The target is a CDI immunity protein domain-containing protein from Bacillota, possibly just one domain of it.

Target sequence: MFMNEKKIMDNEWNKNFIKGIFINKSRIMKCIDVILTKEEVVFDDVCMIATYSTYEDSDPEQCEMDEVVLSMEFAGYPEELSYLKYKEFFKLIEYGLEEKISRFEESEKEEILKELEKARSLVG

Starting minibinder sequence: PSEEEYKRYLIDIMLEGAGKITPEVREIVKKYEKELEEVKLKDVAKLFMPVAVDILRSLGLDAKSRFALGRLGRRVAFLVEKELEKRAQ

The two are predicted to dock like this:
Amino acid sequence: MFMNEKKIMDNEWNKNFIKGIFINKSRIMKCIDVILTKEEVVFDDVCMIATYSTYEDSDPEQCEMDEVVLSMEFAGYPEELSYLKYKEFFKLIEYGLEEKISRFEESEKEEILKELEKARSLVG
Amino acid sequence: PSEEEYKRYLIDIMLEGAGKITPEVREIVKKYEKELEEVKLKDVAKLFMPVAVDILRSLGLDAKSRFALGRLGRRVAFLVEKELEKRAQ
């Protein structure tokens, strides 16, 4: 199907995706909050983290209830997708924070880590 | 179902999906309803592309709504493809 042609991406792509998102506290918090709310978020008009609630039953991009979809869209046409279980997504968030957490003020670090612990308790 | 019945189903999916974005998106899809009824089943998804362009040019949609519009178009294209495969057997 030429309109719905898509690529399933690998873990190296996932790492680059999260690095591109994690440029400030607000984006990090929104990303963590996907685990808490199970609702989609959009970044930079081209990046989306989708959940089961994003899709209709007949959508070809649909994921399982326990998954998120990392998406990079070009001109309203999804080119690159990665499907992650919430546990894998949480580990990816931890990876992204390892390189960034030291850059934040202590009160900001505390807020980020508190939100991360809430998410940890939900993914098991 | 007949080809005409399946096209009606697809048009209803378009209108419902468009309405979930905004009423204004639905109204633009509605303007093309007759054209959608007149094309062959294989061409329904192709006609949705210029409809989506009209929506994007006519309305200032936020990014979330533009993603939803893209998903709607891909949903319709997927359903058309599946039905054509079924009928080819």

Nothing here is measured by experiment; structures and binding outcomes alike are computational predictions.

Which direction does binding move when the first round changes the binder by Arg74→Leu and Glu81→Tyr?

Prediction: Downward. In the starting design, Arg74 on the binder's fourth helix forms salt bridges with the target's Glu61 and Glu73, while binder Glu81 has no lasting partner. The variant cannot be placed reliably on the target. Losing a positive charge beside acidic residues is the likely cost, though the tyrosine may contribute. The starting design remains the incumbent, our best so far.

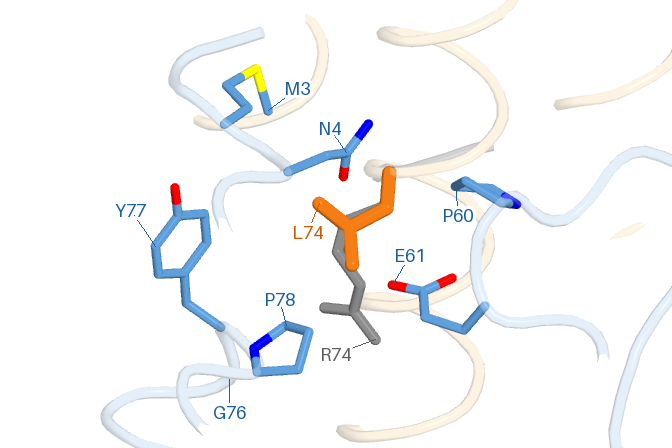
Arg74→Leu overlaid on the earlier pose near target Asn4 and Glu61, with the old side chain gray, the new one orange and target residues blue. In every panel, a dashed line is a polar contact in that particular model; only those that persist from model to model count as bonds in the text.

Does Ala63→Phe disrupt the binder's association with the target?

Prediction: Yes, association is disrupted. Ala63, also on the fourth helix, rests against the target's Asp45, and with phenylalanine no clear binding arrangement emerges. A bulky, nonpolar ring probably fits poorly against this acidic loop.

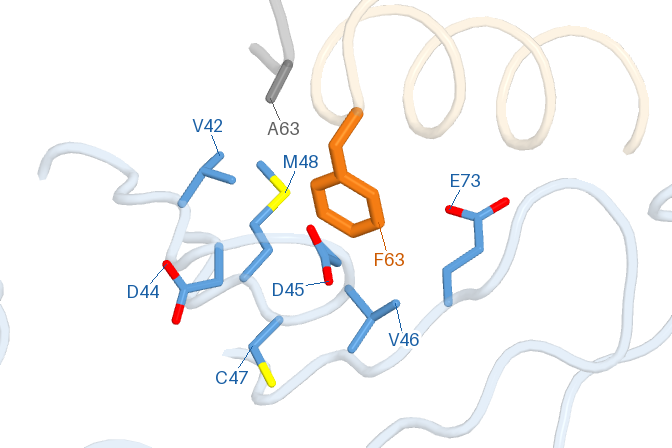
Ala63→Phe beside target Val42, Asp44 and Asp45.

Is the variant with Phe67→Glu and Arg71→Asn a weaker or stronger partner for the target?

Prediction: Weaker, it appears. From the fourth helix, Phe67 lies against the target's Val42, Asp45, Val46, Cys47, Met48 and Glu73, and Arg71 against its Thr54 and Tyr55. The variant's placement is uncertain. Glutamate may be repelled by the nearby acids, and asparagine may lack arginine's reach.

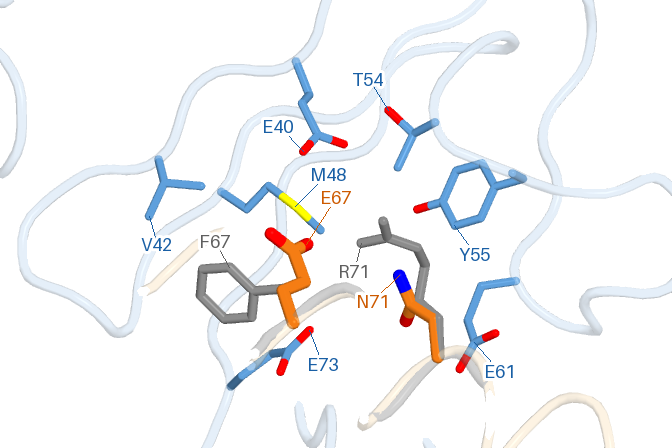
Phe67→Glu and Arg71→Asn overlaid on the earlier pose near target Met48, Thr54, Tyr55 and Glu73.

What is your verdict on Lys64→Gly with Phe67→Asn: a help, a hindrance, or neither for binding?

Prediction: A hindrance. The pair removes the lysine that leans on the target's Glu40 and the ring that covers its Val46 and Met48, and no dependable complex results. Glycine can also loosen a helix, so either change could be responsible.

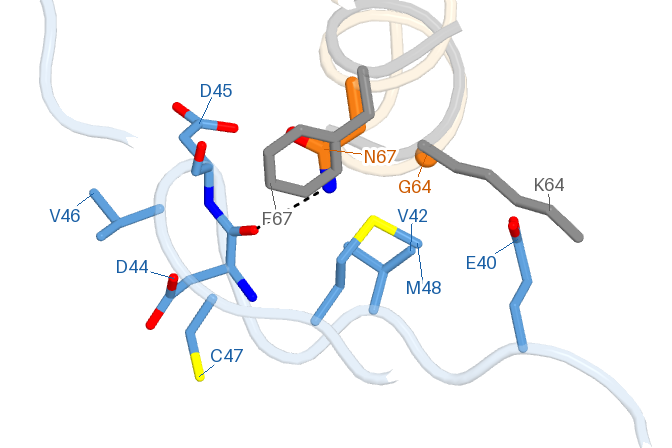
Lys64→Gly and Phe67→Asn near target Glu40, Val42 and Met48.

Which way does binding move with Phe67→His alone?

Prediction: Upward, by a large margin. Histidine still lies against the target's Asp45, Val46 and Met48, and adds hydrogen bonds to its Glu73 and to the backbone of its Asp44 and Asp45. Elsewhere, binder Ala63 gains contact with target Asp44, while binder Ala77 leaves target Met3. The site seems to suit a ring that can both cover nonpolar surface and satisfy polar backbone groups. This variant becomes the incumbent.

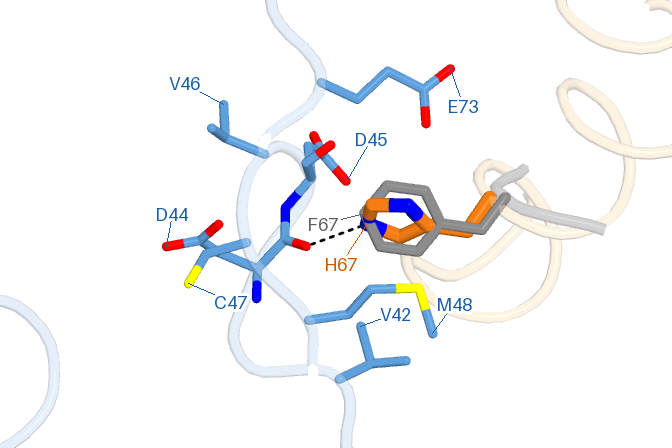
Phe67→His among target Asp44, Asp45, Val46, Met48 and Glu73.

Do Phe48→Tyr and Arg71→Val disrupt association with the target?

Prediction: Yes, severely. In the incumbent, Arg71 makes a salt bridge with the target's Glu40 as well as touching its Thr54 and Tyr55. Binder Phe48, on the third helix, has no regular target contact. The variant finds no convincing position, plausibly because valine offers neither length nor charge, although tyrosine could also disturb the binder's fold.

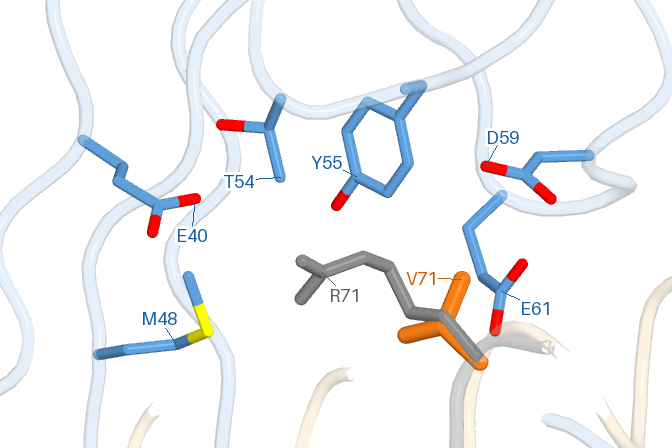
Arg71→Val overlaid on the earlier pose near target Glu40, Thr54 and Tyr55.

Do Arg71→Lys and Leu79→His make a weaker or stronger partner?

Prediction: Much weaker, it appears. Lysine keeps the charge that pairs with the target's Glu40, but lacks arginine's broad, flat tip. Histidine replaces a fourth-helix leucine that rests on the target's Ser58. With no trustworthy structure we cannot divide the blame, but keeping a positive charge at 71 is not enough to protect this pair.

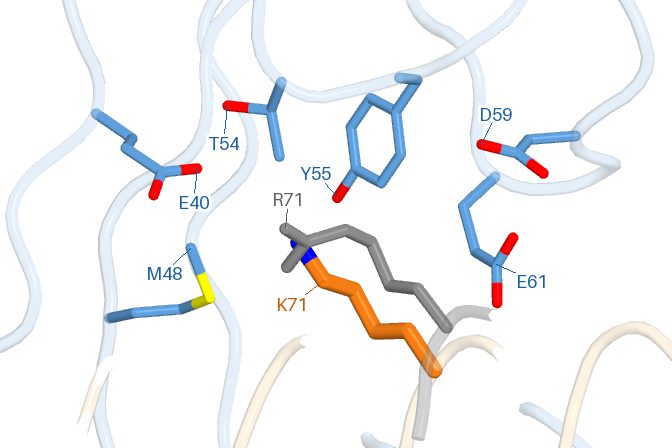
Arg71→Lys near target Glu40, Thr54, Tyr55 and Asp59.

Would you call Ala63→Ile with Arg66→Asn a help, a hindrance, or neither?

Prediction: A hindrance. Isoleucine keeps alanine's contact with target Asp44 and also reaches target Val42, while Asn66 gives up arginine's glancing touch on target Asp45. A helical turn from 63, binder His67 loses its packing against the target's Asp45 and Val46 and its hydrogen bond to Glu73. Extra bulk may be nudging the histidine out of its seat.

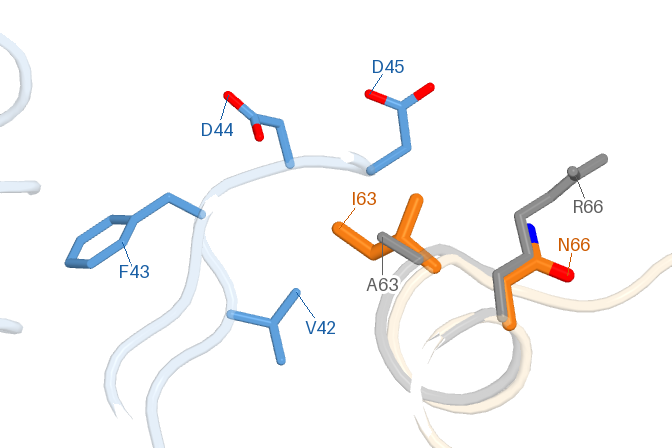
Ala63→Ile and Arg66→Asn beside target Val42, Asp44 and Asp45.

Which direction does binding move with Ala63→His and Arg66→Asn?

Prediction: Downward. His63 touches the target's Asp44 and Asp45 and hydrogen-bonds to the latter, which Asn66 only grazes, as arginine does. Binder His67 again loses its bond to target Glu73. A new hydrogen bond is thus no guarantee of a gain. Because this round and the previous one share Arg66→Asn, the missing charge could explain both.

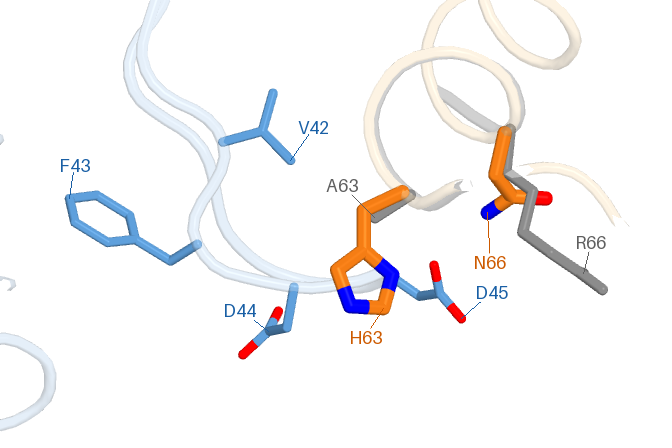
Ala63→His and Arg66→Asn beside target Asp44 and Asp45.

Does Phe78→Ile with Glu81→Asn disrupt the binder's association?

Prediction: Yes, and greatly. Toward the end of the fourth helix, Phe78 lies on the target's Pro60, and Glu81 just brushes its Asn4. The variant has no well-defined docking. Aromatic rings stack well on proline, and branched isoleucine may be a poor substitute, though its effect is not isolated here.

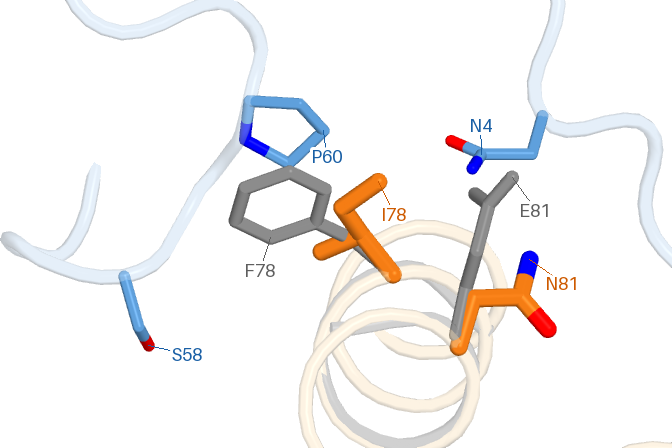
Phe78→Ile and Glu81→Asn near target Asn4, Ser58 and Pro60.

Is the variant with His67→Ser and Phe78→Val a weaker or stronger partner?

Prediction: Far weaker, it appears. Gone are the ring that bonds to the backbone of target Asp44 and Asp45 and the ring that covers target Pro60, and the bound arrangement is left unresolved. Serine can form hydrogen bonds but is probably too short to stand in for histidine, and valine has no flat face.

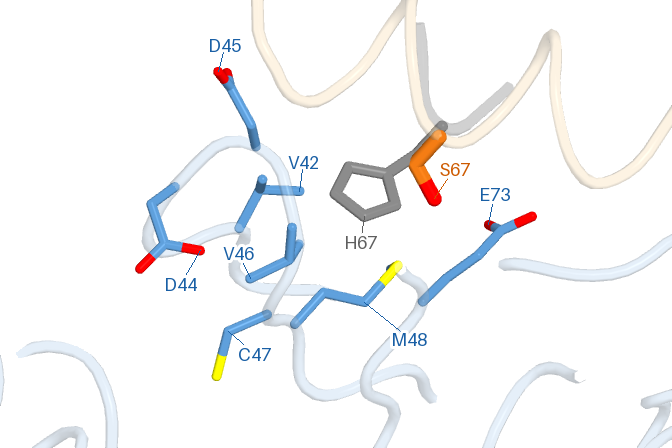
His67→Ser among target Asp44, Asp45, Met48 and Glu73.

And your verdict on Ala52→Trp with Gly73→Val: help, hindrance, or neither?

Prediction: Neither, really. These binder positions, on the third and fourth helices, make no sustained target contact before or after, and the incumbent stays. Binder His67 loses its hydrogen bond to target Glu73 at no evident cost, which suggests that this particular bond is dispensable.

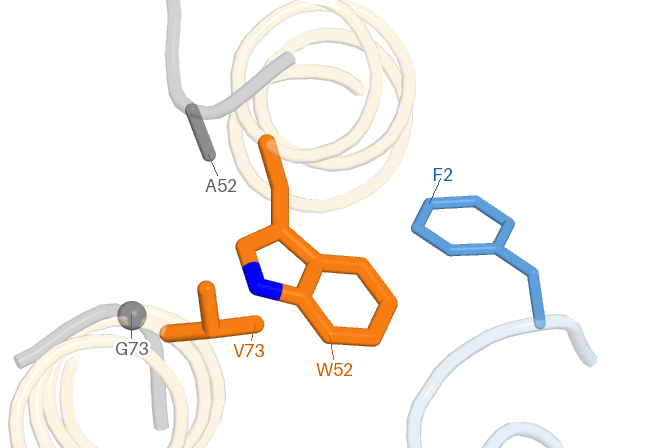
Ala52→Trp and Gly73→Val, shown with target Phe2.

Where does binding go with Pro1→Ser and His67→Met?

Prediction: Downward. The binder's first residue engages the target in neither form. Met67 lies against the target's Val42, Val46, Cys47 and Met48, but makes none of histidine's hydrogen bonds. Binder Ala63 also leaves target Asp44, and target Glu40 loses its salt bridge with binder Arg71 while gaining contact with binder Lys64. As with phenylalanine, nonpolar packing alone seems worth less than packing combined with backbone hydrogen bonds.

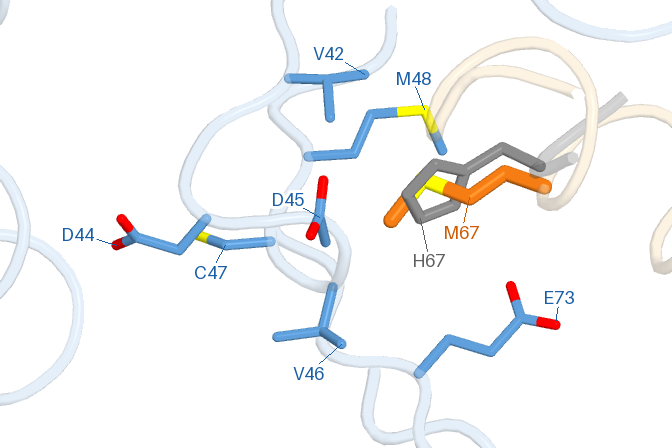
His67→Met among target Val42, Val46, Cys47 and Met48.

Do Gly73→Ser and Phe78→Tyr disrupt association?

Prediction: No, association is essentially unaffected. Binder Ser73, like the glycine, has no stable partner, and Tyr78 sits on the target's Pro60 as phenylalanine does. The ring is preserved and its hydroxyl apparently adds little, so the incumbent holds.

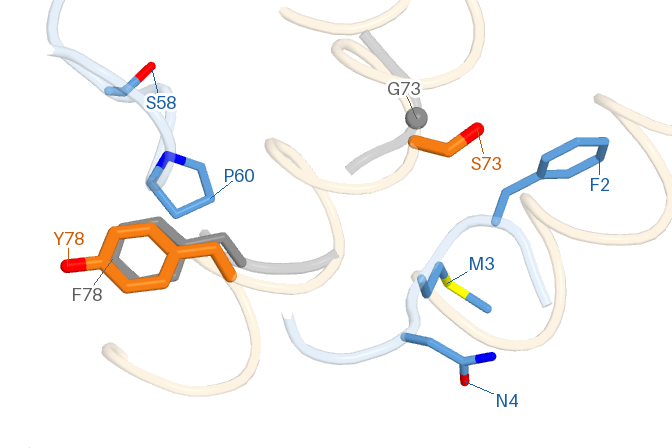
Gly73→Ser and Phe78→Tyr with target Phe2, Asn4 and Pro60.

Is the Arg71→Leu variant a weaker or stronger partner for the target?

Prediction: Much weaker, it appears. Leucine cannot reproduce arginine's salt bridge to target Glu40, and with the binder's position uncertain we cannot say whether contact with target Thr54 and Tyr55 survives. This round isolates position 71. Since leucine is comfortable in helices, the loss probably reflects arginine's charge, reach and shape.

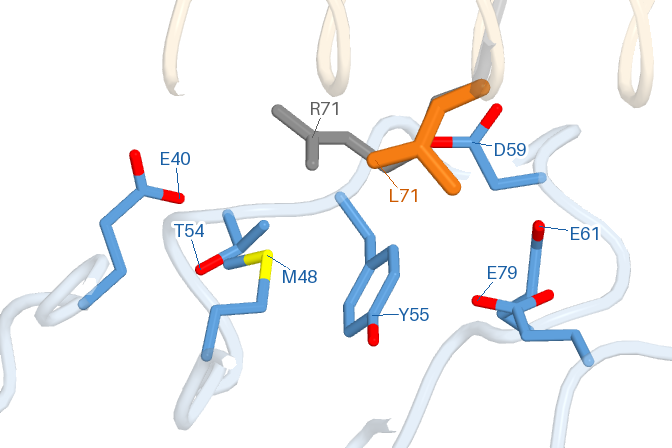
Arg71→Leu overlaid on the earlier pose near target Glu40, Thr54 and Tyr55.

How would you judge Arg74→Leu with Leu79→Gln: a help, a hindrance, or neither?

Prediction: A major hindrance. The incumbent's Arg74 forms salt bridges with the target's Glu61, Glu73 and Glu79, while binder Leu79 meets target Ser58. No credible bound structure emerges. Both rounds that put leucine into this acidic cluster fare badly, which points toward the lost charge, although each carries a second change.

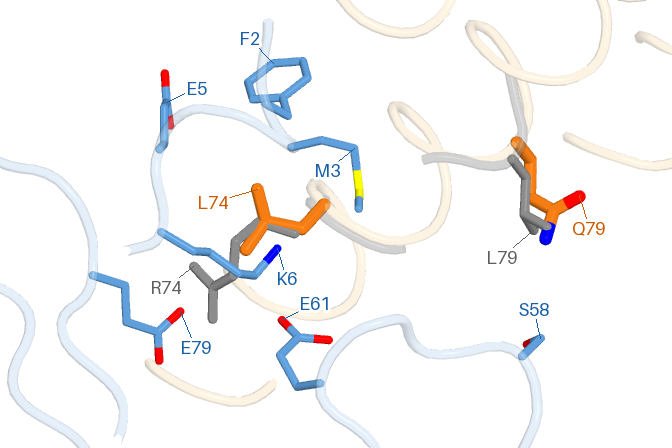
Arg74→Leu and Leu79→Gln near target Ser58, Glu61 and Glu79.

Which direction does binding move with Leu56→Glu and Phe78→His?

Prediction: Upward. His78 keeps a ring against the target's Pro60, and binder position 56, on the third helix, has no persistent target contact as either residue. The contacts do not explain the gain, and neither change can claim it alone. Both pass into the new incumbent.

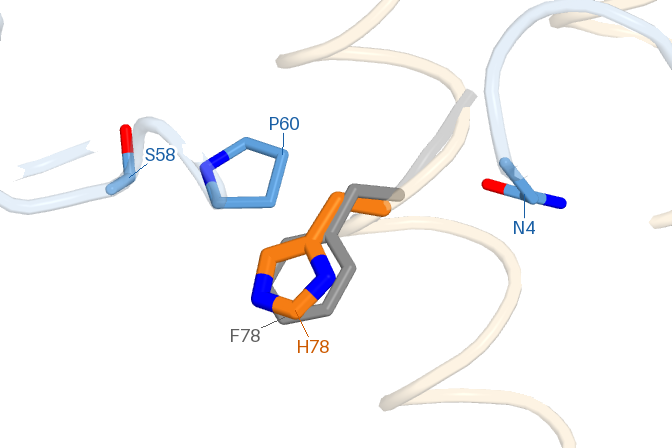
Phe78→His near target Asn4, Ser58 and Pro60.

Do Gly60→Ile and Gly70→Arg disrupt the binder's association with the target?

Prediction: No, association is promoted. Gly70, on the fourth helix, only skims the target's Met3 and Glu73. Arginine lies against that glutamate, forms a salt bridge with it and hydrogen-bonds to the backbone of target Asp45. Binder Arg71 also gains contact with target Asp59. Position 60, in a binder loop, stays unengaged, so Arg70 is the likelier contributor, though it is not tested alone. Both changes are kept.

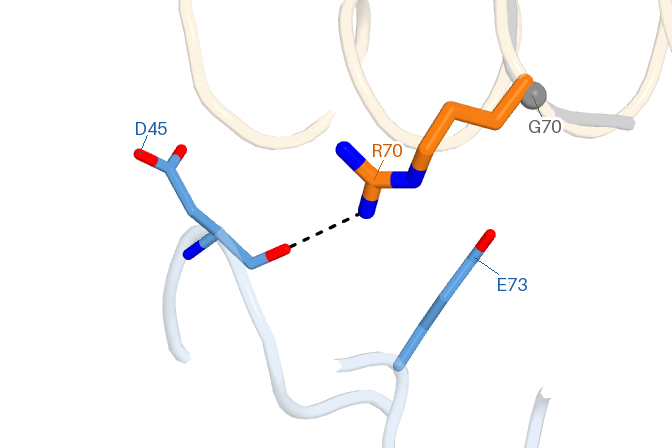
Gly70→Arg beside target Asp45 and Glu73.

This incumbent is the best design overall, carrying Leu56→Glu, Gly60→Ile, Phe67→His, Gly70→Arg and Phe78→His. It is predicted to bind far better than the start, and its interface is modelled with confidence.

Final sequence: PSEEEYKRYLIDIMLEGAGKITPEVREIVKKYEKELEEVKLKDVAKLFMPVAVDIERSLILDAKSRHALRRLGRRVAHLVEKELEKRAQ

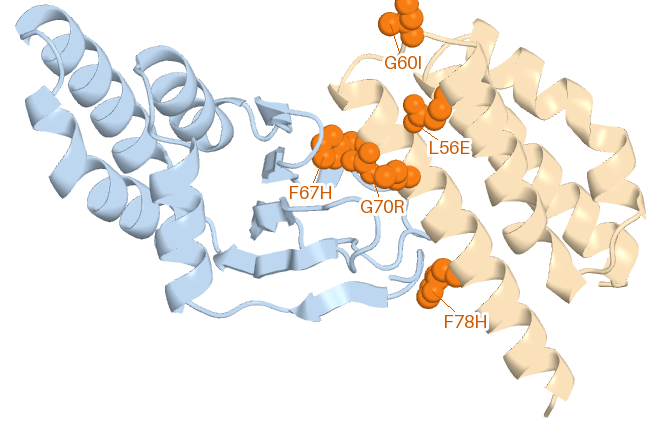
The whole final complex, with the target pale blue, the binder pale orange and the side chains that differ from the start as orange spheres.

So what does this target want from a binder? The predictions favor a helix that presents arginines and rings to a largely acidic surface. The clearest preference is histidine at binder position 67, which covers the target's Val46 and Met48 while bonding to the backbone of its Asp44 and Asp45. Arginine is favored at 71, against target Thr54, Tyr55 and Asp59. On the evidence of paired changes, it is also favored at 70 and 74, facing the target's glutamates, and position 78 suits a ring over target Pro60, whether histidine, phenylalanine or tyrosine.

Around this core, the binder's Lys20, Lys64 and Arg75 form modelled salt bridges with the target's Glu56, Glu40 and Asp59 respectively, and binder Leu79 rests on target Ser58, though none is tested alone.

The predictions favor keeping binder position 63 small and avoiding leucine at 71. More tentatively, since these changes come in pairs, they argue against other replacements for Arg71, against removing Arg66 or Arg74, against glutamate, asparagine, serine or methionine at 67, and against branched aliphatic side chains at 78.